A nanobody against the omega subunit of clostridial RNA polymerase

The most distinctive residue of this site was the last in the target's chain, an aspartate with carboxylates on both its side chain and its free terminus. It ended a short tail beside a helical surface of mixed charge. The target was the omega subunit of DNA-directed RNA polymerase from Clostridia, and the binder was a 117-residue nanobody.

Target sequence: MMIEPPIDELTAKAGKNKYVLSILASKRAKEIETMRRNELVTADKKAISLALEEIHEGKIAPSDLND

Starting nanobody: EVQLVESGGGLVQPGGSLRLSCVGSGRISSLLFMGWYRQAPGQEPEFLARIYKSGILSYADSVKGRFTISRDLAKSTVYLQMDYLKPEDTAVYYCNAFSIRTGREAWGQGTQVTVSS

All structures, and all verdicts on whether binding rose, fell or held, came from computation rather than measurement. Numbering runs sequentially along each chain, without an antibody scheme. Each round edited the nanobody and was compared with the best design so far, the reference.

In the starting model, CDR3 lay across the target's helix from Leu24 to Arg36 and reached its tail, alongside CDR1. CDR2 met the target's Glu54, Gly58 and Lys59, while the framework touched its Asn38 and Glu39.

The first round combined F33W and S58V. Phe33, in CDR1, had rested against the target's Arg28 and Arg36, and Ser58, in CDR2, had grazed its Lys59. The pair was predicted to make a far looser partner, and no reliable pose emerged. Tryptophan may have been too bulky between the arginines, though the valine could also have been responsible.

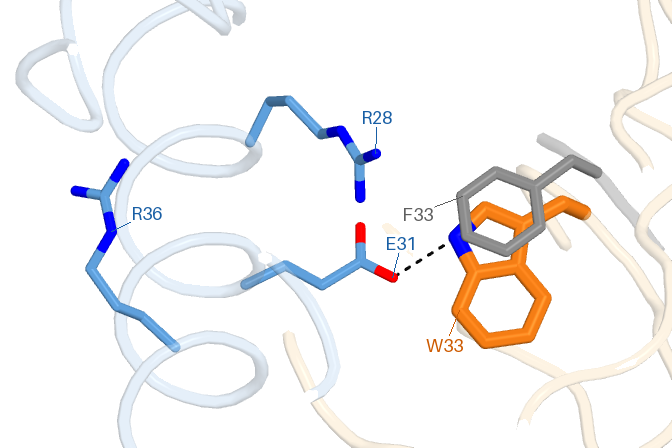
F33W near the target's Arg28, Glu31 and Arg36, with the old side chain gray, the new one orange and target residues blue. Throughout, dashed lines are the polar contacts of just the one model drawn; the text follows the consensus of the predictions, so the two can differ.

Next came I56W and I100D. Ile56, in CDR2, had leaned on the target's Gly58 and Lys59, and Ile100, in CDR3, had sat among its Leu24, Lys27, Arg28 and Asp64. The computed effect on binding was strongly detrimental. The complex could not be modelled with confidence, but a carboxylate facing the target's Leu24 and Asp64 was a plausible liability.

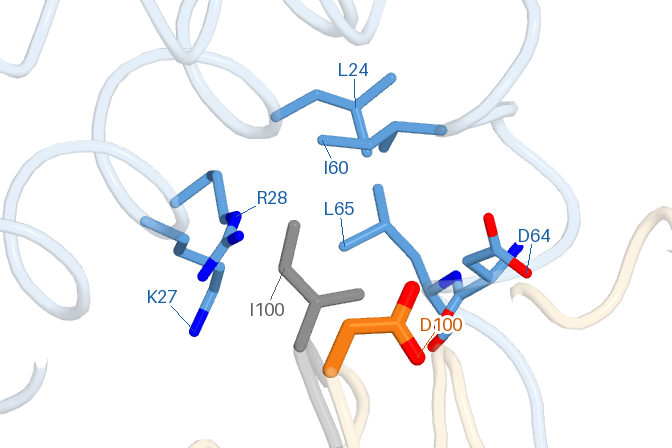
I100D, overlaid on the earlier pose, with the target's Leu24, Lys27, Arg28 and Asp64.

The third round paired K53R with R101D. Lys53, in CDR2, had only brushed the target's Ser63 and Asp64. Arg101, in CDR3, had formed a salt bridge with the target's Asp67, lain along its Leu65 and Asn66, and made a backbone hydrogen bond to its Lys27. The prediction was sharply affinity-reducing, with the pose unresolved. Placing an acid beside the acidic terminus seemed the likelier cause.

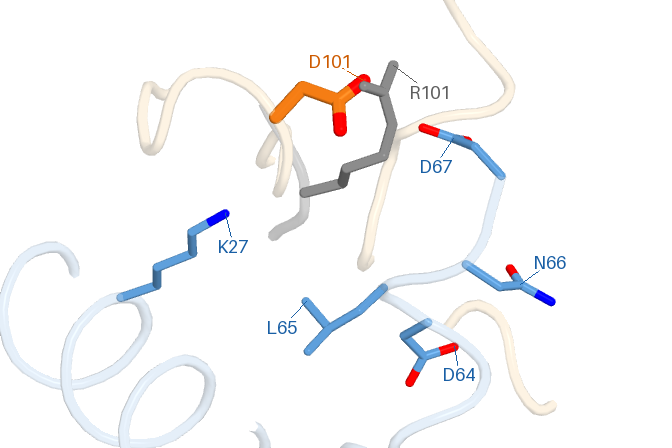
R101D beside the target's Lys27, Leu65, Asn66 and Asp67.

Round four brought S30R, F33Y and I100L. Ser30, in CDR1, had skimmed the target's tail, while Phe33 and Ile100 had flanked its Arg28. Modelled binding was judged far worse than the reference. Yet Arg30 bridged to the target's Asp67, Tyr33 hydrogen-bonded to its Glu31 and Arg36, and Leu100 met its Lys27, Asp64 and Leu65. The binder's Lys53 also gained a salt bridge, while its Tyr52 stopped packing against the target's Glu54. These contacts did not explain so large a drop.

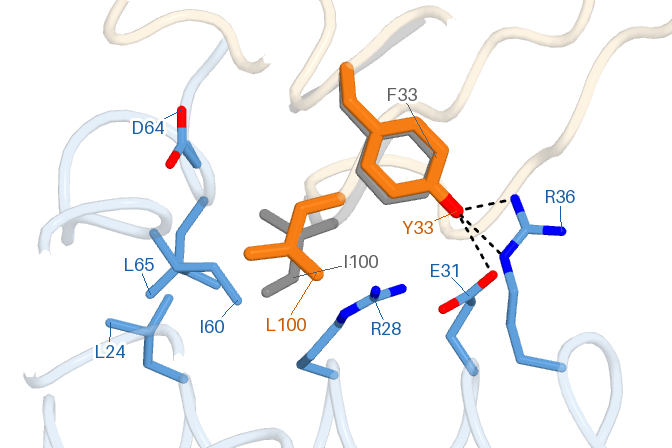
I100L and F33Y among the target's Leu24, Arg28, Glu31, Arg36 and Asp64.

F33Y was then tried alone, adding a hydroxyl to the ring that had touched the target's Arg28 and Arg36. The target was expected to find this a much looser partner. With no trustworthy structure, I could only infer that the starting interface accommodated the hydroxyl poorly.

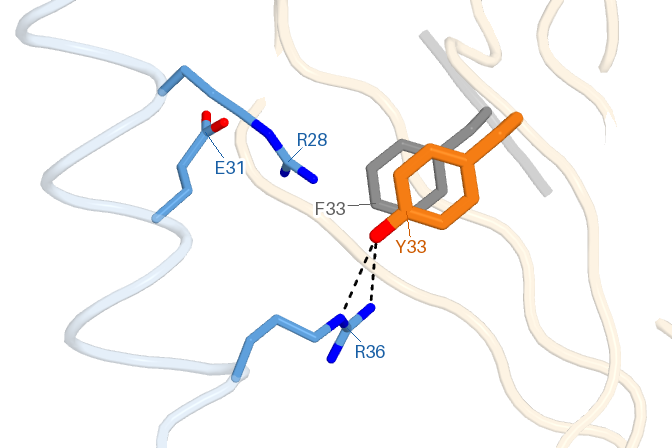
F33Y with the target's Arg28, Glu31 and Arg36.

R101H replaced the arginine that had reached the target's Asp67. Its predicted effect on binding was very unfavorable, and the placement was uncertain. Histidine is shorter and mostly neutral, so it probably could not keep the salt bridge.

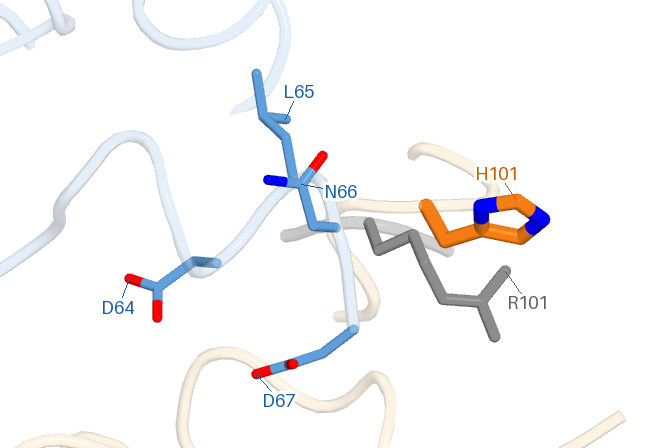
R101H beside the target's tail, Asp64 to Asp67.

R50W changed a CDR2 arginine that had paired with the target's Glu39 while sitting close to the like charges of its Arg28 and Arg36. It was computed to be strongly affinity-reducing and gave no dependable pose. Any relief of repulsion was presumably outweighed by the lost salt bridge or the bulk of the indole.

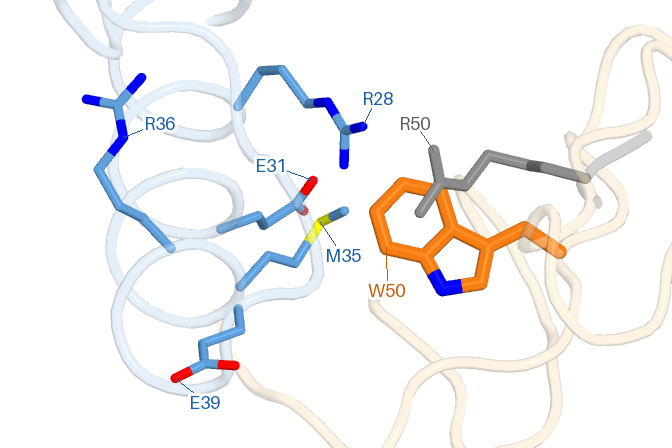
R50W among the target's Arg28, Met35, Arg36 and Glu39.

Round eight combined S30A, F33Y and S54Q. The binder's Ser30 had lightly touched the target's tail, Phe33 its two arginines, and Ser54, just barely, its Gly58 and Lys59. Predicted binding fell far below the reference, without a credible complex. F33Y had done as much alone, so little could be learned about the serines.

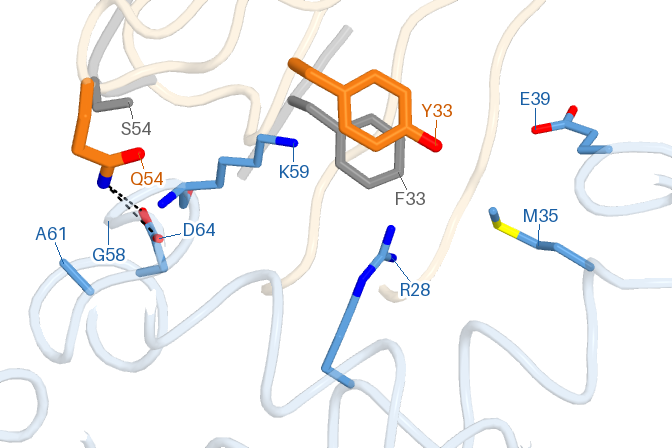
S54Q and F33Y with the target's Arg28, Met35, Gly58 and Lys59.

Y52F removed the hydroxyl from a CDR2 tyrosine that had hydrogen-bonded to the target's Glu54 and lain against its Lys59. This was predicted to loosen the partnership greatly, and no firm pose was found. Since the ring remained, the hydrogen bond was probably what mattered.

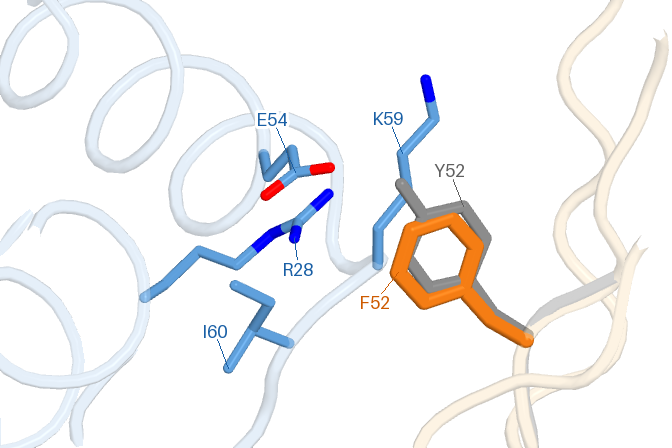
Y52F, overlaid on the earlier pose, near the target's Glu54, Lys59 and Ile60.

The tenth round joined F33Q to R101W, replacing the ring against the target's Arg28 and Arg36 and the charge at its Asp67. The modelled effect was severely detrimental. The binder could not be placed reliably, and either loss might have sufficed.

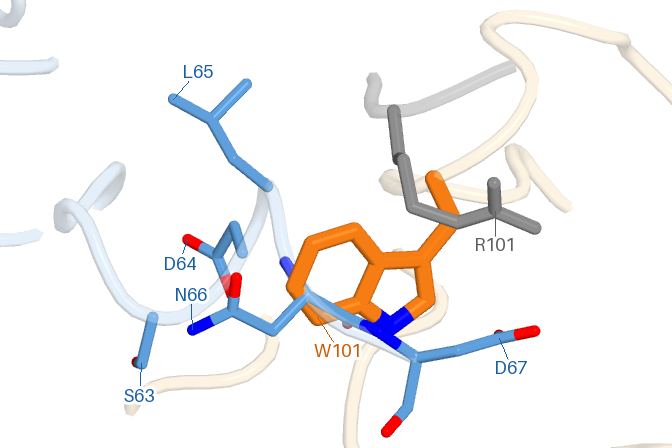
R101W, overlaid on the earlier pose, along the target's Ser63 to Asp67.

F98L, I100S and E105L all fell in CDR3. Phe98 had covered the target's Glu31, and Ile100 had nestled by its Leu24 and Lys27. Glu105 had bridged to the target's Arg36 and touched its Met35, but also crowded the like charge of its Glu31. The set was predicted to reduce affinity steeply and left no convincing pose. Shrinking two hydrophobic side chains may have removed too much packing.

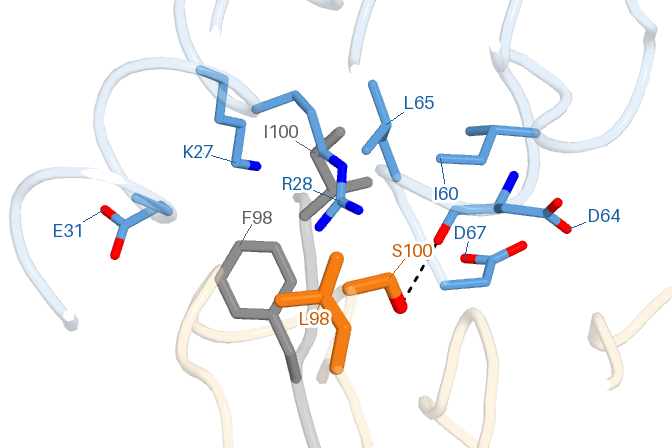
I100S and F98L near the target's Lys27, Arg28, Glu31 and Asp64.

Round twelve combined F33Y, I100L and E105S. Phe33 and Ile100 had both contacted the target's Arg28, and Glu105 had sat against its Glu31, Met35 and Arg36. Computed binding was judged better, and this became the reference. Tyr33 donated a hydrogen bond to the target's Glu31, which Ser105 scarcely touched. Leu100 contacted the target's Lys27, Arg28, Asp64 and Leu65, with a backbone hydrogen bond to Lys27. The framework shifted too, Tyr37 giving up the target's Arg36 and Glu39 for its Leu40.

The other two edits had fared badly in round four, with Glu105 present and S30R alongside. Removing that acid may have eased repulsion and freed the target's Glu31 for the tyrosine, though E105S was never tested alone.

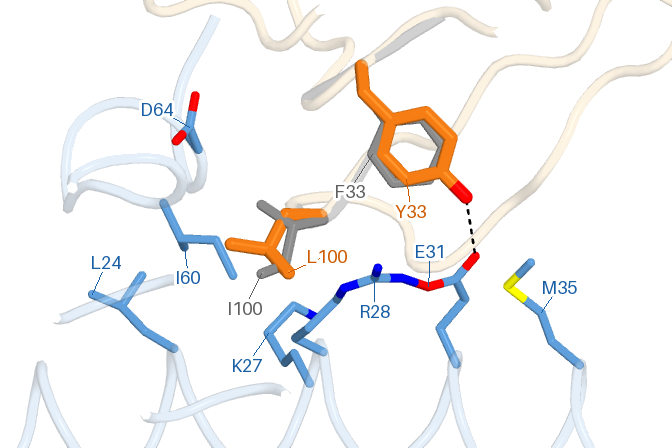
I100L and F33Y with the target's Lys27, Arg28, Glu31, Met35 and Asp64.

S58Q and R101D were made on this new background. Ser58 had barely reached the target's Lys59, while Arg101 had kept its salt bridge to the target's Asp67 and added a main-chain hydrogen bond with its Asp64. A far looser partner was predicted, with no settled pose. As before, charge reversal at the tail was the natural suspect.

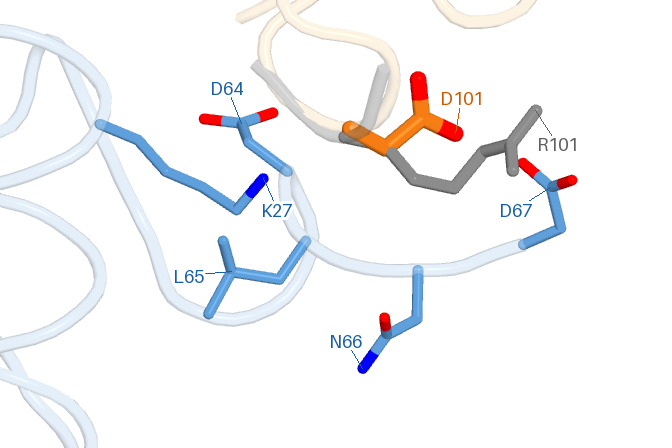
R101D near the target's Lys27, Asp64 and Asp67.

Round fourteen tried Y52F, L100F and S105N. Tyr52 had bonded to the target's Glu54, Leu100 had sat between its helix and tail, and Ser105 had grazed its Glu31. The expected effect on binding was heavily detrimental, and the geometry was indeterminate. Losing the tyrosine hydroxyl could have accounted for this without the other edits.

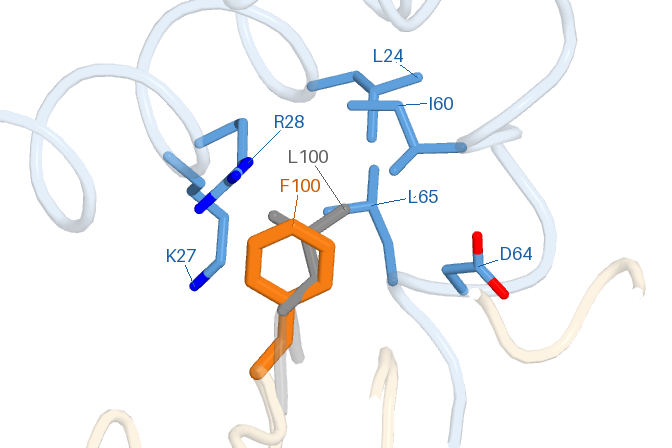
L100F among the target's Leu24, Lys27, Arg28, Asp64 and Leu65.

K53H and L100Q followed. Lys53 had skirted the target's Ser63, Asp64 and Asn66, and Leu100 had pressed against its Lys27, Arg28, Asp64 and Leu65. The calculation marked the pair as strongly affinity-reducing and yielded no secure pose. Like the aspartate and serine before it, glutamine may have been too polar for position 100, though none was tested alone.

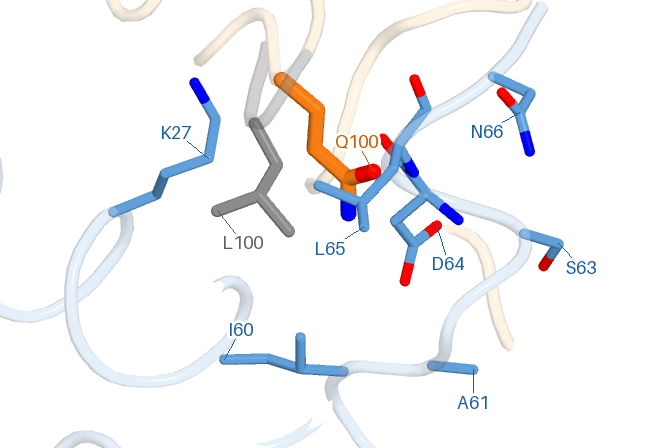
L100Q, overlaid on the earlier pose, with the target's Lys27, Ile60, Asp64 and Leu65.

Round sixteen paired S30R with K53S. Ser30 had rested on the target's Asp67, and Lys53 had made only glancing contact with the tail. Predicted binding was better than the reference, and both edits were carried forward. Arg30 lay against the target's Asp67 and hydrogen-bonded to its backbone, while Ser53 hydrogen-bonded to its Asp64. The binder's Arg101 lost its main-chain bond to Asp64 but packed against Asp67. New donors for the acidic tail probably explained the gain, which belonged to the pair.

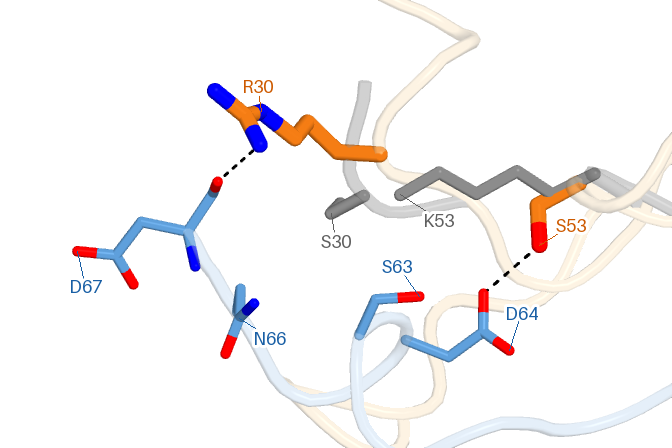
S30R and K53S beside the target's Ser63, Asp64, Asn66 and Asp67.

Y33K and F98W changed two rings that had lain against the target's Glu31, the tyrosine also hydrogen-bonding to it. The target was predicted to find this a far looser partner. Lys33 made a salt bridge with Glu31 but came close to the target's Arg28. Trp98 spread onto the target's Lys27 and Arg28, and the binder's Leu100 lost touch with that arginine. Repulsion, crowding or both may have outweighed the new contacts.

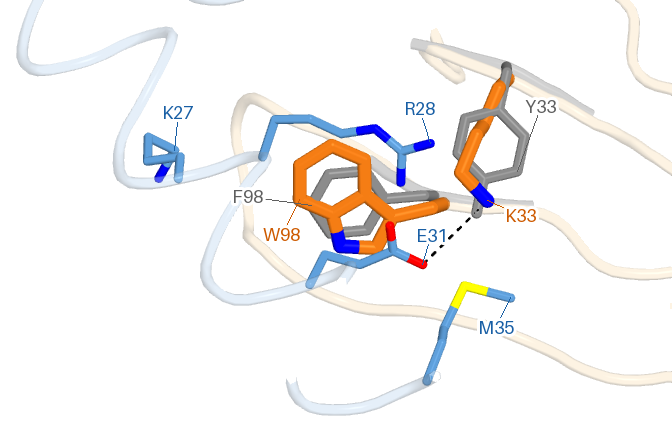
Y33K and F98W with the target's Lys27, Arg28, Glu31 and Met35.

Round eighteen introduced L32K, Y52D and L100R. Leu32, in CDR1, had touched the target's Ile60 and Asp64, Tyr52 its Glu54 and Lys59, and Leu100 its Lys27, Arg28, Asp64 and Leu65. The computed effect was strongly adverse, with no usable pose. Both leucines had become charged and an acid now faced Glu54, so any of the edits could have contributed.

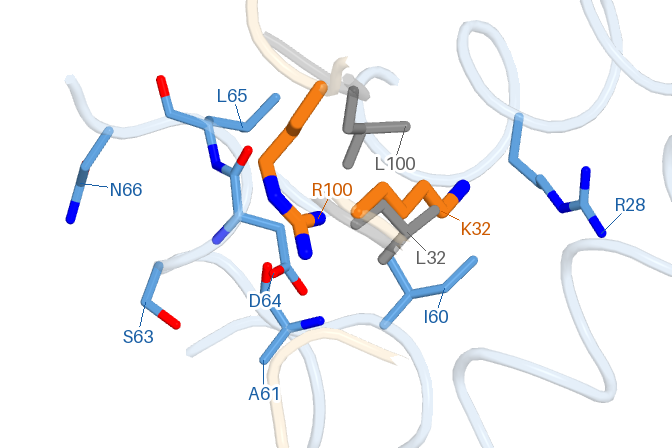
L100R and L32K, overlaid on the earlier pose, near the target's Arg28, Ile60, Asp64 and Leu65.

N96K changed a CDR3 asparagine that had hydrogen-bonded to the target's Arg36 at the start but by now only brushed its Met35. The edit was predicted to enhance affinity and was kept. Lys96 formed a salt bridge with the target's Glu31 and laid its aliphatic stem against Met35. Unlike Lys33, it reached the glutamate without a close approach to the target's Arg28 and without displacing an aromatic residue, which probably explained the benefit.

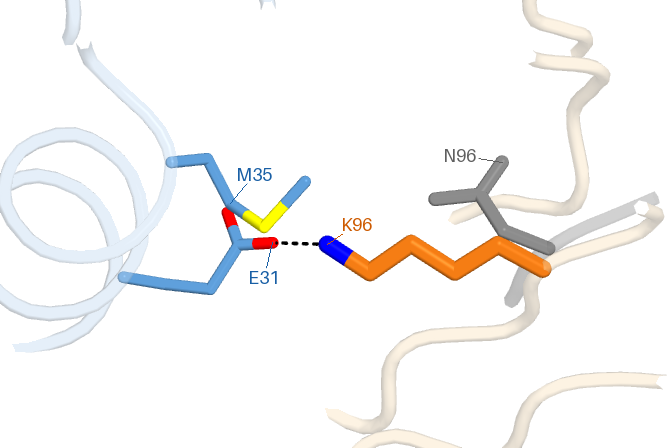
N96K with the target's Glu31 and Met35.

That design was the best of the run, carrying S30R, F33Y, K53S, N96K, I100L and E105S. Its predicted binding was far better than the start's, and its interface was modelled with confidence.

Final nanobody: EVQLVESGGGLVQPGGSLRLSCVGSGRISRLLYMGWYRQAPGQEPEFLARIYSSGILSYADSVKGRFTISRDLAKSTVYLQMDYLKPEDTAVYYCKAFSLRTGRSAWGQGTQVTVSS

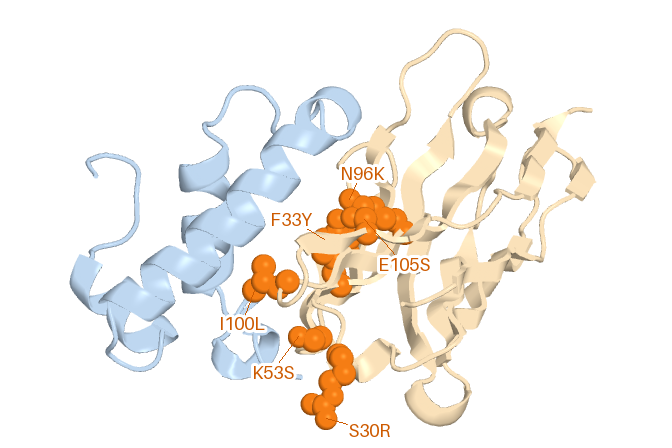
The whole final complex, with the target pale blue, the binder pale orange and side chains that differ from the start as orange spheres.

The predictions favored surrounding the target's Glu31 with a lysine at binder position 96, a tyrosine at 33 and a phenylalanine at 98, with a small neutral residue at 105. The tyrosine was favored only in designs that also carried Leu100 and Ser105. At the target's acidic tail, they favored arginines at 30 and 101 for Asp67 and a serine at 53 for Asp64. Aliphatic side chains at 32 and 100 suited the surface formed by the target's Ile60, Leu65 and the stems of its charged residues. Single edits argued for keeping the binder's Arg50 against the target's Glu39 and the hydroxyl of Tyr52 against its Glu54.

They disfavored any tested replacement of Arg101 and, on the weaker evidence of combined edits, polar or aromatic residues at 100, larger rings at 33 or 98, and a positive charge at 33 beside the target's Arg28.